Designing a nanobody against a cyanobacterial acyl carrier protein

The target is an acyl carrier protein from Cyanophyceae, a member of a family that holds growing acyl chains during biosynthesis.

Target sequence: MSNQPLTTLEKSTITSEIVSLILANVRDIAEEQDIEISDNLDENTPLFGKHGLFDSLGLVSLVVAVEEAIADKYGVTVSLADEKAMSQKHSPYRNISSLAEYASSLIPTET

Starting nanobody: QVQLQESGGGLVQAGGSLRLSCAASGNSDDLNNMGWYRQAPGKEREFVAAIDDEDLGLYADSVKGRFTISRDNAKNTVYLQMNSLKPEDTAVYYCASGGLEYWGQGTQVTVSS

The two are predicted to dock like this:
């Protein structure tokens, strides 16, 4: 009989919740900036770069909104645009999934 | 295996400018995030600037508005343009890859008053 550690299951759930937070904020910022988006927006949607939805200003707006949403939901203050984010092997700003995975890594799973 | 080589350091008067280069060689096509760090004598190494593969740059507060990070992917080279240099910028400057796996040997920058 094989069981996954509870910490692994909690992290997967947190990542999924953060994907949902990011999706909601992407829709809000895109609407505010008159950016056309698909009804099929998902975690693979590019955020910044050649095919990304946002320029640097839009990306900063998204990061701030997501930091605020995380503080509201989980009671923790995280920074998503700092040295730690930029010292990752791969950019966390490539798509919604990569940002969510990075943000999830910053949220403690034990009290 | 990746090798990083810094160049462009030297002695400069306060208010002057220098441009550092970090050339990547070896299996460097897998590099994504790149950064510059510095270490003054008796101090811990500190972050200066980083750039991702889409040219998004991030800077330490102490260098914002004075330093610019850029990259030339055709040459596998990252640059640090340093303007309005101050004596407190004096340090050995290191280039590093994302994940902090690969480091150069460093280049000395000395800013005289």
């Amino acid at each position: 009989m094989s069981n996954q550690p509870l910490t692994t299951l909690e992290k997967s759930t947190i990542t999924s919740e953060i994907v949902s937070l990011i999706l909601a904020n992407v829709r809000d910022i895109a609407e505010e900036q008159d950016i056309e988006i698909s009804d099929n927006l998902d975690e693979n949607t590019p955020l910044f770069g050649k095919h990304g939805l946002f320029d640097s200003l839009g990306l900063v707006s998204l990061v701030v909104a997501v930091e605020e949403a995380i503080a509201d939901k989980y009671g923790v203050t995280v920074s998503l645009a700092d040295e730690k984010a930029m010292s990752q092997k791969h950019s966390p700003y490539r798509n919604i999934s990569s940002l969510a995975e990075y943000a999830s890594s910053l949220i403690p799973t034990e009290t | 295996q990746v090798q990083l080589q810094e160049s462009g350091g030297g002695l400069v008067q306060a208010g002057g400018s220098l441009r550092l280069s970090c050339a990547a060689s070896g299996n460097s096509d897998d590099l994504n995030n790149m950064g510059w760090y510095r270490q003054a004598p008796g101090k811990e190494r500190e972050f200066v600037a980083a750039i991702d593969d889409e040219d998004l740059g991030l800077y330490a507060d102490s260098v914002k508005g004075r330093f610019t990070i850029s990259r030339d992917n055709a040459k596998n080279t990252v640059y640090l343009q340093m303007n309005s240099l101050k004596p407190e910028d004096t340090a050995v400057y290191y280039c590093a890859s994302g994940g902090l796996e690969y480091w150069g040997q460093g280049t000395q920058v000395t800013v005289s008053s």

The site spans target residues A81 to R94, part helix and part loop, together with F48, G49, S56, L59 and V60. Numbering is sequential along each chain and follows no antibody scheme. Every structure and outcome here is a computed prediction, with no laboratory measurement behind it. Each round applies mutations to the best nanobody so far, called the reference.

1. What is the expected outcome of combining A50->L, G98->I and G99->V? Binding is predicted to fall sharply. In the reference, binder A50 rests against target M86, G98 grazes target S87 to K89, and G99 makes a backbone hydrogen bond with S87. The variant cannot be placed reliably on the target. Crowding is plausible, since every side chain grows, but no single mutation can be blamed.

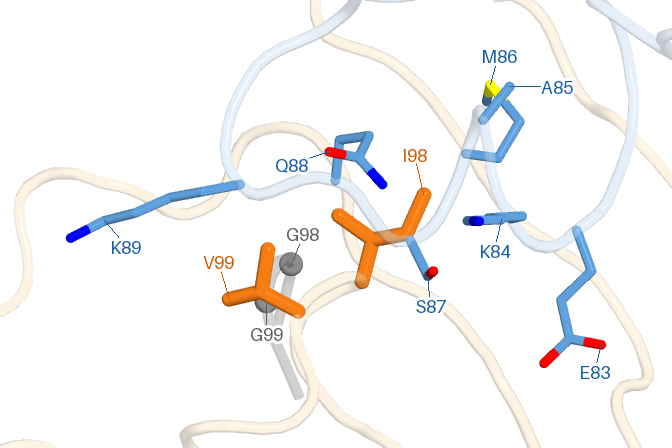
G98->I and G99->V laid onto the earlier pose near target M86 to K89, with old side chains gray, new ones orange and target residues blue. Only one of the repeated predictions is pictured each time, with dashes for its possible hydrogen bonds; the text counts only contacts that most of the models share.

2. Does D55->G send predicted binding up, down or nowhere? Down. Neither aspartate nor glycine keeps a steady hold on the target from this CDR2 position, so contacts do not explain the loss. Glycine may make the loop more flexible and costlier to order.

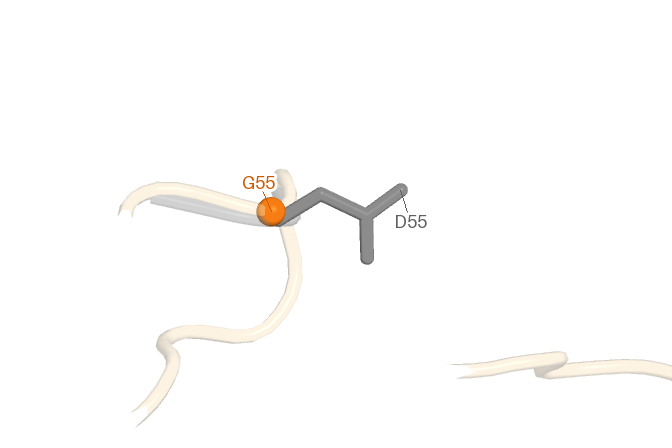
D55->G, with no target residue close enough to be drawn.

3. Is it true that L56->Y would impair recognition of the target? No, predicted recognition stays about steady. Binder L56 lies against target F48, L59 and Y93; tyrosine keeps these partners and also reaches M86. This hydrophobic patch seems to have room for a ring, though the added contact brings no clear benefit.

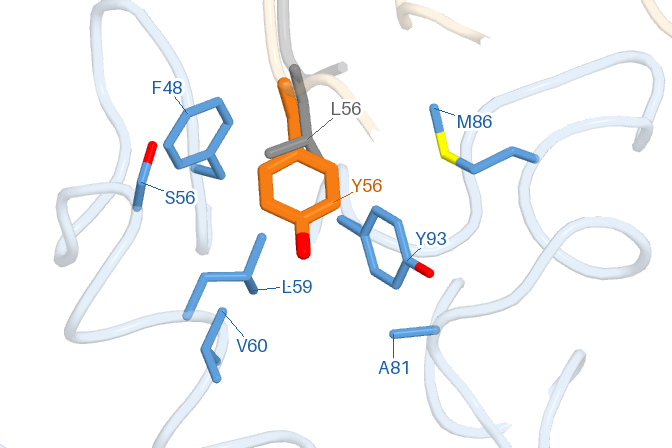
L56->Y among target F48, L59, M86 and Y93.

4. Does D52->N give stronger predicted binding than the reference? No, modelled binding weakens. Binder D52 both hydrogen-bonds to target S91 and nestles against it, while asparagine keeps only the bond. Binder N32 also trades its bond to the S91 backbone for one to target H90. The amide may give up the charge and some fit without offering anything in exchange.

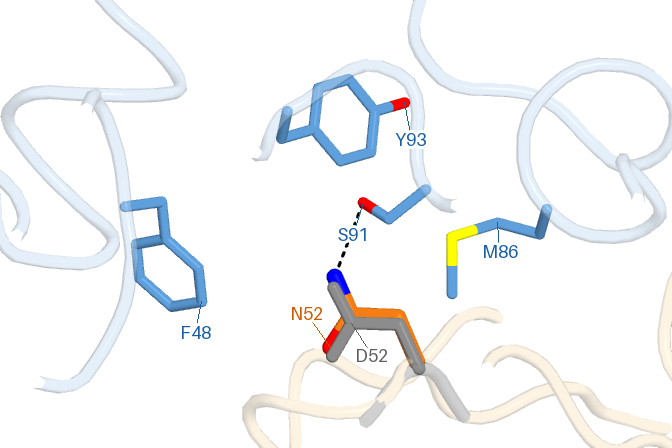
D52->N near target S91 and Y93.

5. Would dropping I51->V from the panel mean missing a better binder? No, predicted binding declines. Both residues only brush target M86, so the contacts offer no explanation. Position 51 usually points into a nanobody's own core, where a smaller side chain might support CDR2 less well.

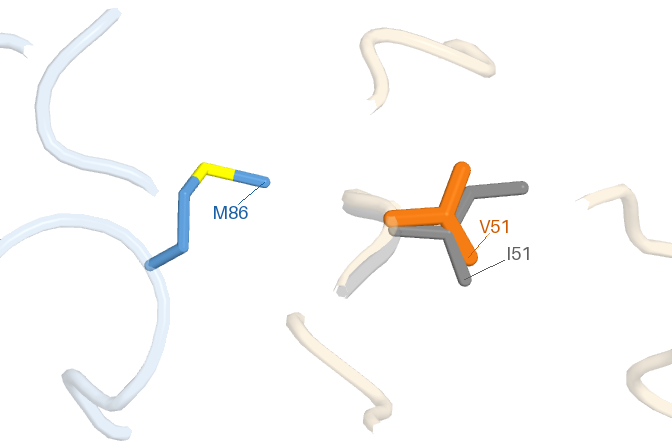
I51->V near target M86.

6. What should we expect from G99->N? Predicted binding is much diminished. Binder G99 in CDR3 bonds to target S87 backbone to backbone, and with asparagine no convincing complex emerges. Glycine has no side chain and can adopt unusual backbone angles, either of which may permit so close an approach.

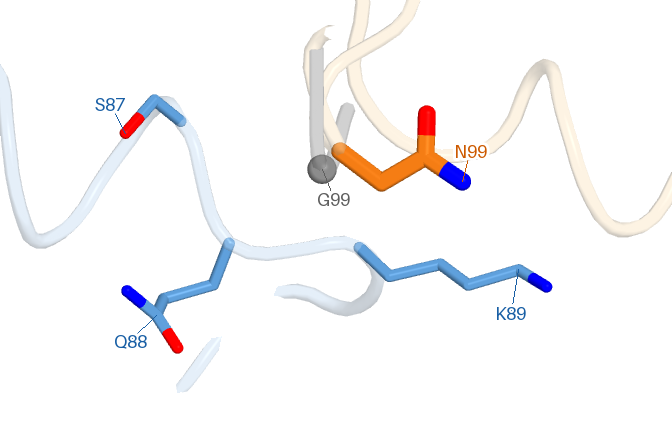
G99->N laid onto the earlier pose beside target S87, Q88 and K89.

7. Up, down or flat: where does N33->D take predicted binding? Far down. Binder N33 in CDR1 hydrogen-bonds to the backbone of target M86 and Q88, and the aspartate variant has no dependable pose. The shapes are nearly identical, but aspartate cannot donate a hydrogen bond through its side chain, and its charge would likely be unwelcome beside backbone carbonyls.

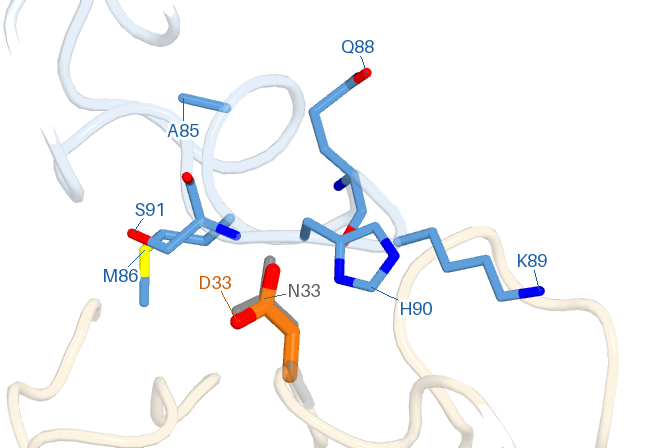
N33->D laid onto the earlier pose near target M86, Q88 and H90.

8. Suppose someone claims that L58->Q would impair recognition. Is that true? Yes, and the predicted damage is large. Binder L58 sits against target D82 and M86, whereas the glutamine variant finds no settled position. Despite the nearby acid, this spot seems to want a nonpolar surface, perhaps to cover the methionine.

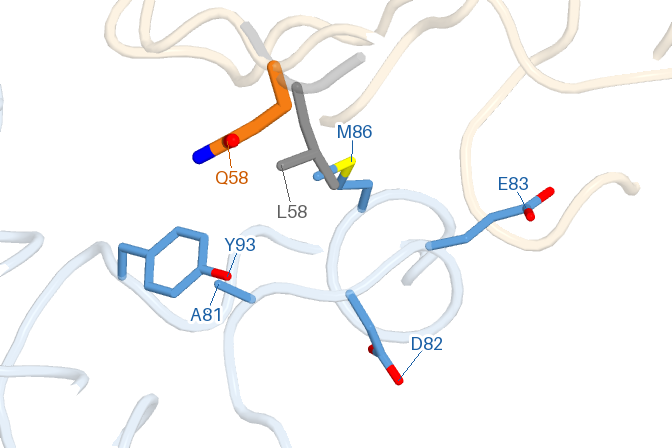
L58->Q near target D82, E83 and M86.

9. Are D52->W, L58->F and G98->L together expected to give stronger binding than the reference? No, computed binding is far weaker. The original residues meet target S91, the D82 and M86 pair, and the edge of S87 to K89, respectively. No trustworthy pose remains to show what replaces those contacts. Added bulk may be responsible, but this round cannot say where.

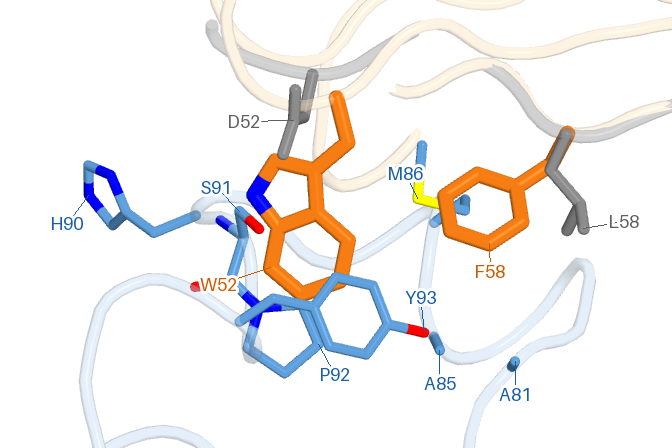
D52->W and L58->F laid onto the earlier pose near target M86, S91 and Y93.

10. If we set G99->F aside, do we lose a better binder? No, predicted binding drops steeply. The model again fails to seat the nanobody, leaving no sign of the backbone bond to target S87. With a polar and an aromatic replacement each failing alone, the likely problem is having a side chain here at all.

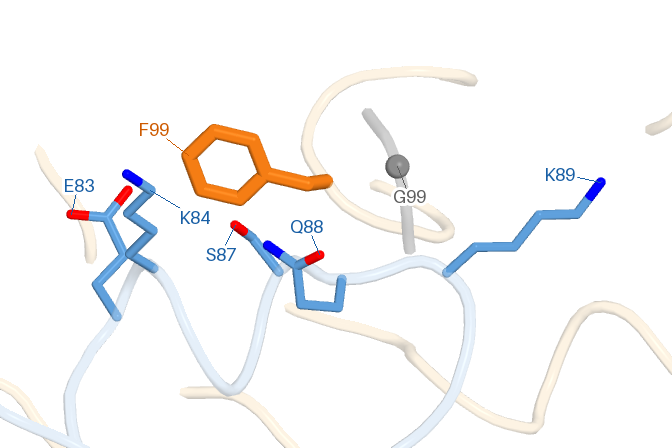
G99->F laid onto the earlier pose near target K84, S87 and Q88.

11. What is the expected outcome of L100->F? Binding is predicted to improve. Binder L100 scarcely reaches target S87, but phenylalanine lies against it, and binder N32 gains a hydrogen bond to target H90. The broad ring may fill a gap that leucine leaves open. This variant becomes the reference.

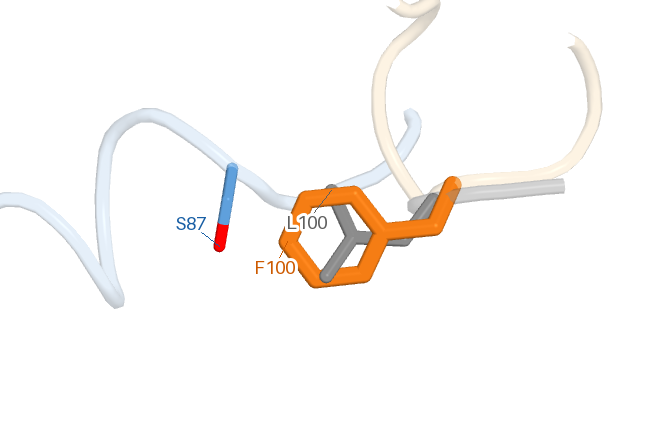
L100->F beside target S87.

12. Does G98->W move predicted binding up or down, or leave it flat? Down, by a wide margin. Binder G98 only skims target S87, Q88 and K89, yet tryptophan leaves no credible complex. Light contact from a glycine need not mean spare room. Tight space or a special backbone shape would also fit the losses with isoleucine and leucine here, though those came with other mutations.

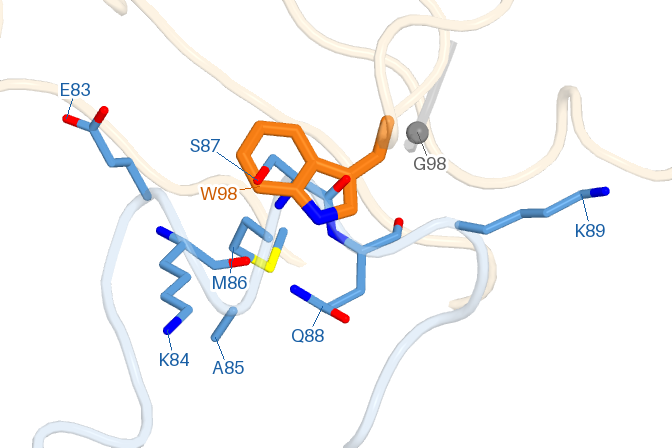
G98->W laid onto the earlier pose near target M86 to K89.

13. Would E54->D, D55->G and L56->F together impair recognition? No, modelled recognition is about unchanged. The shorter D54 stays against target F48 and G49 but loses R94 and a bond to the K50 backbone. Binder G55 grazes F48, while F56 adds target V60 and M86 to leucine's partners, F48, L59 and Y93. Binder N32 loses its bond to target H90. Gains and losses may cancel, and the reference stays.

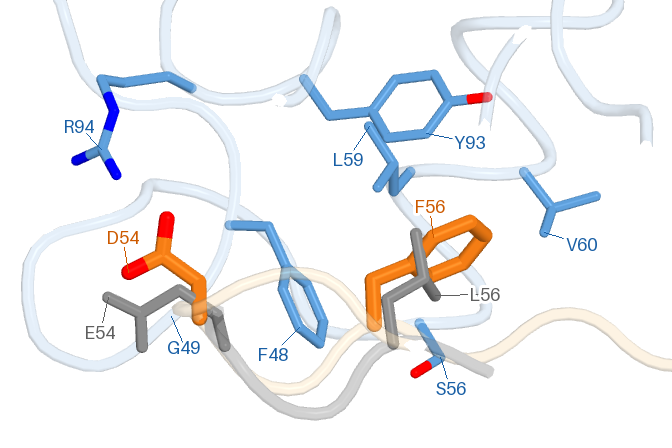
L56->F and E54->D near target F48, G49, V60, Y93 and R94.

14. Is F100->Y expected to bring stronger binding? No, predicted binding roughly matches the reference. Tyrosine keeps the packing on target S87 and adds a hydrogen bond to it, while binder N32 loses its bond to target H90. The ring seems to be what counts; a new hydrogen bond often merely replaces one made with water.

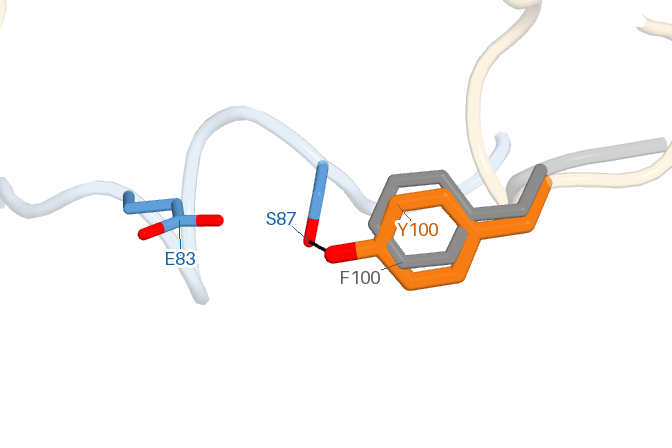
F100->Y near target E83 and S87.

15. Would leaving out D52->F mean missing a better binder? Yes, it is predicted to bind better. In the current reference, binder D52 bonds to target S91 and forms a salt bridge with R94. Phenylalanine instead settles against target A85, M86, P92 and Y93. Binder N32 shifts from target H90 and S91 to R94, N33 gains a bond to the H90 backbone, and D53 meets F48. Burying a ring apparently repays the lost polar contacts, as asparagine could not. The tryptophan of round 9 may have been too large, or undone by its companions. F52 joins the reference.

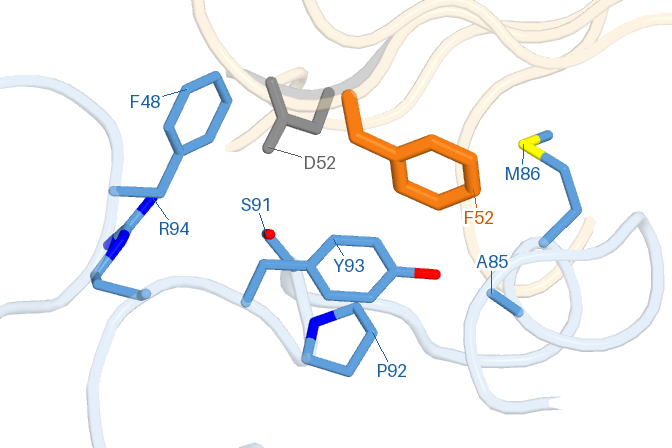
D52->F among target A85, M86, S91, P92, Y93 and R94.

16. What is expected of D55->E, L56->D and L58->I together? Computed binding is much weaker. Binder E55 loses aspartate's faint touch on target F48 and S56, while I58 keeps leucine's contacts with target A81 and D82. Binder D56 gives up packing on target F48 and Y93 for a hydrogen bond to target S56, and CDR1 contacts shift around H90 and S91. A charge in the hydrophobic patch is the likeliest cause, although it is not tested alone.

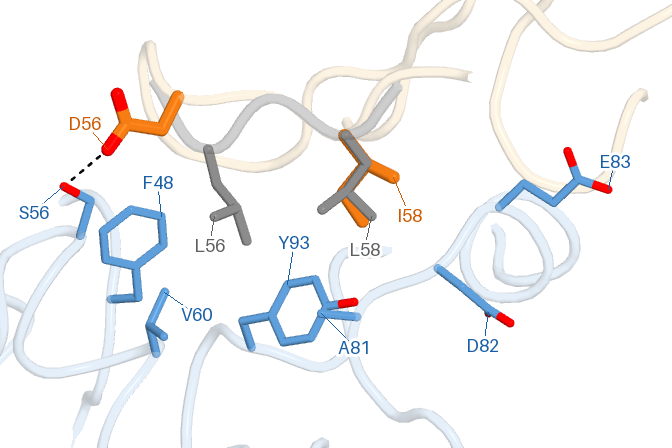
L58->I and L56->D near target F48, S56, A81, D82 and Y93.

17. Is predicted binding up, down or flat with D55->L, G98->T and F100->Y? Sharply down. In the reference, binder D55 lightly touches target F48 and S56, G98 skims M86, Q88 and K89, and F100 rests on M86 and S87. The variant's placement is too uncertain to read. Tyrosine was tolerated earlier, and every variant lacking G98 has fared badly, so threonine is suspect, though L55 may contribute.

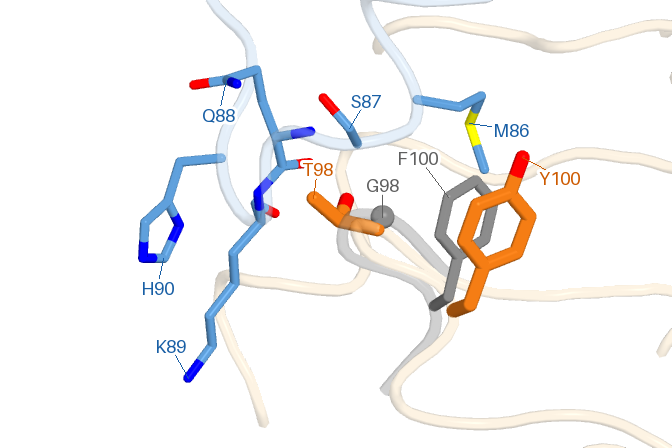
G98->T and F100->Y laid onto the earlier pose near target M86 to H90.

18. Is it true that N32->L, E54->D and L56->F would impair recognition? No, recognition is predicted to improve. Binder L32 gives up a bond to target R94 and lies along K89, whose long side chain offers nonpolar surface. D54 goes from grazing target K50 to packing on F48 and S91 and bonding to S91. F56 adds target L59 and V60 to F48 and Y93. Binder L31 and N33 gain backbone bonds to target H90 and K89, respectively, while F52 leaves M86, D53 leaves F48, and N33 stops packing on S91. Round 13 shared the mutations at 54 and 56, but its background and third mutation differed, so credit belongs to the set, which is carried forward.

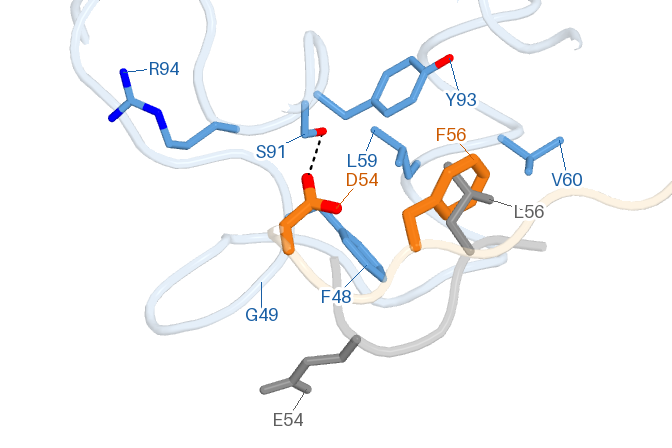
L56->F and E54->D near target F48, L59, V60, S91 and Y93.

The round 18 design is the best overall, carrying N32->L, D52->F, E54->D, L56->F and L100->F. Its interface is modelled with confidence, and it is predicted to bind far better than the start.

Final nanobody: QVQLQESGGGLVQAGGSLRLSCAASGNSDDLLNMGWYRQAPGKEREFVAAIFDDDFGLYADSVKGRFTISRDNAKNTVYLQMNSLKPEDTAVYYCASGGFEYWGQGTQVTVSS

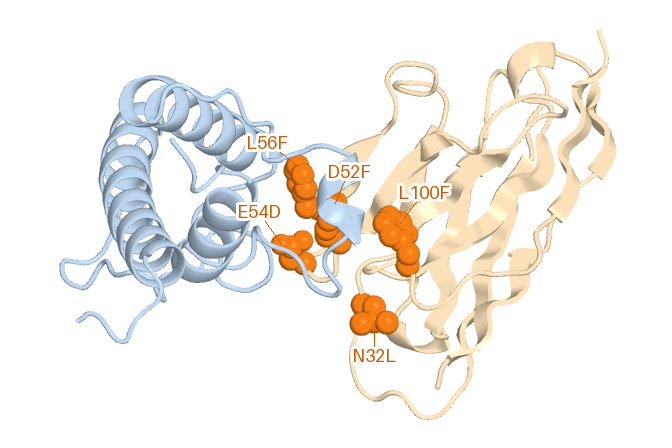
The whole final complex, with the target pale blue, the binder pale orange and side chains that differ from the start as orange spheres.

For this target, the predictions favor nonpolar packing around a closely fitted set of backbone hydrogen bonds. Phenylalanine at binder 52, against target A85, P92 and Y93, and a ring at binder 100, beside target M86 and S87, each help alone. Binder 56 suits a hydrophobic side chain facing target F48, L59, V60 and Y93, and binder 58 does well as leucine beside target A81 and D82. Binder L32 and D54 are favored only as part of a combination with F56.

The predictions also favor keeping binder N33 to bond with the backbone of target Q88 to S91, and glycines at 98 and 99 for a close CDR3 approach. In the final model, binder F47 and A50 cover target E83 and M86, D53 bonds to H90, and E101 forms a salt bridge with K89, though none is tested alone. The changes to avoid are side chains at binder 98 or 99, an acid at 33 and probably at 56, asparagine at 52, glutamine at 58, and trimming I51 or D55 merely because they hardly contact the target.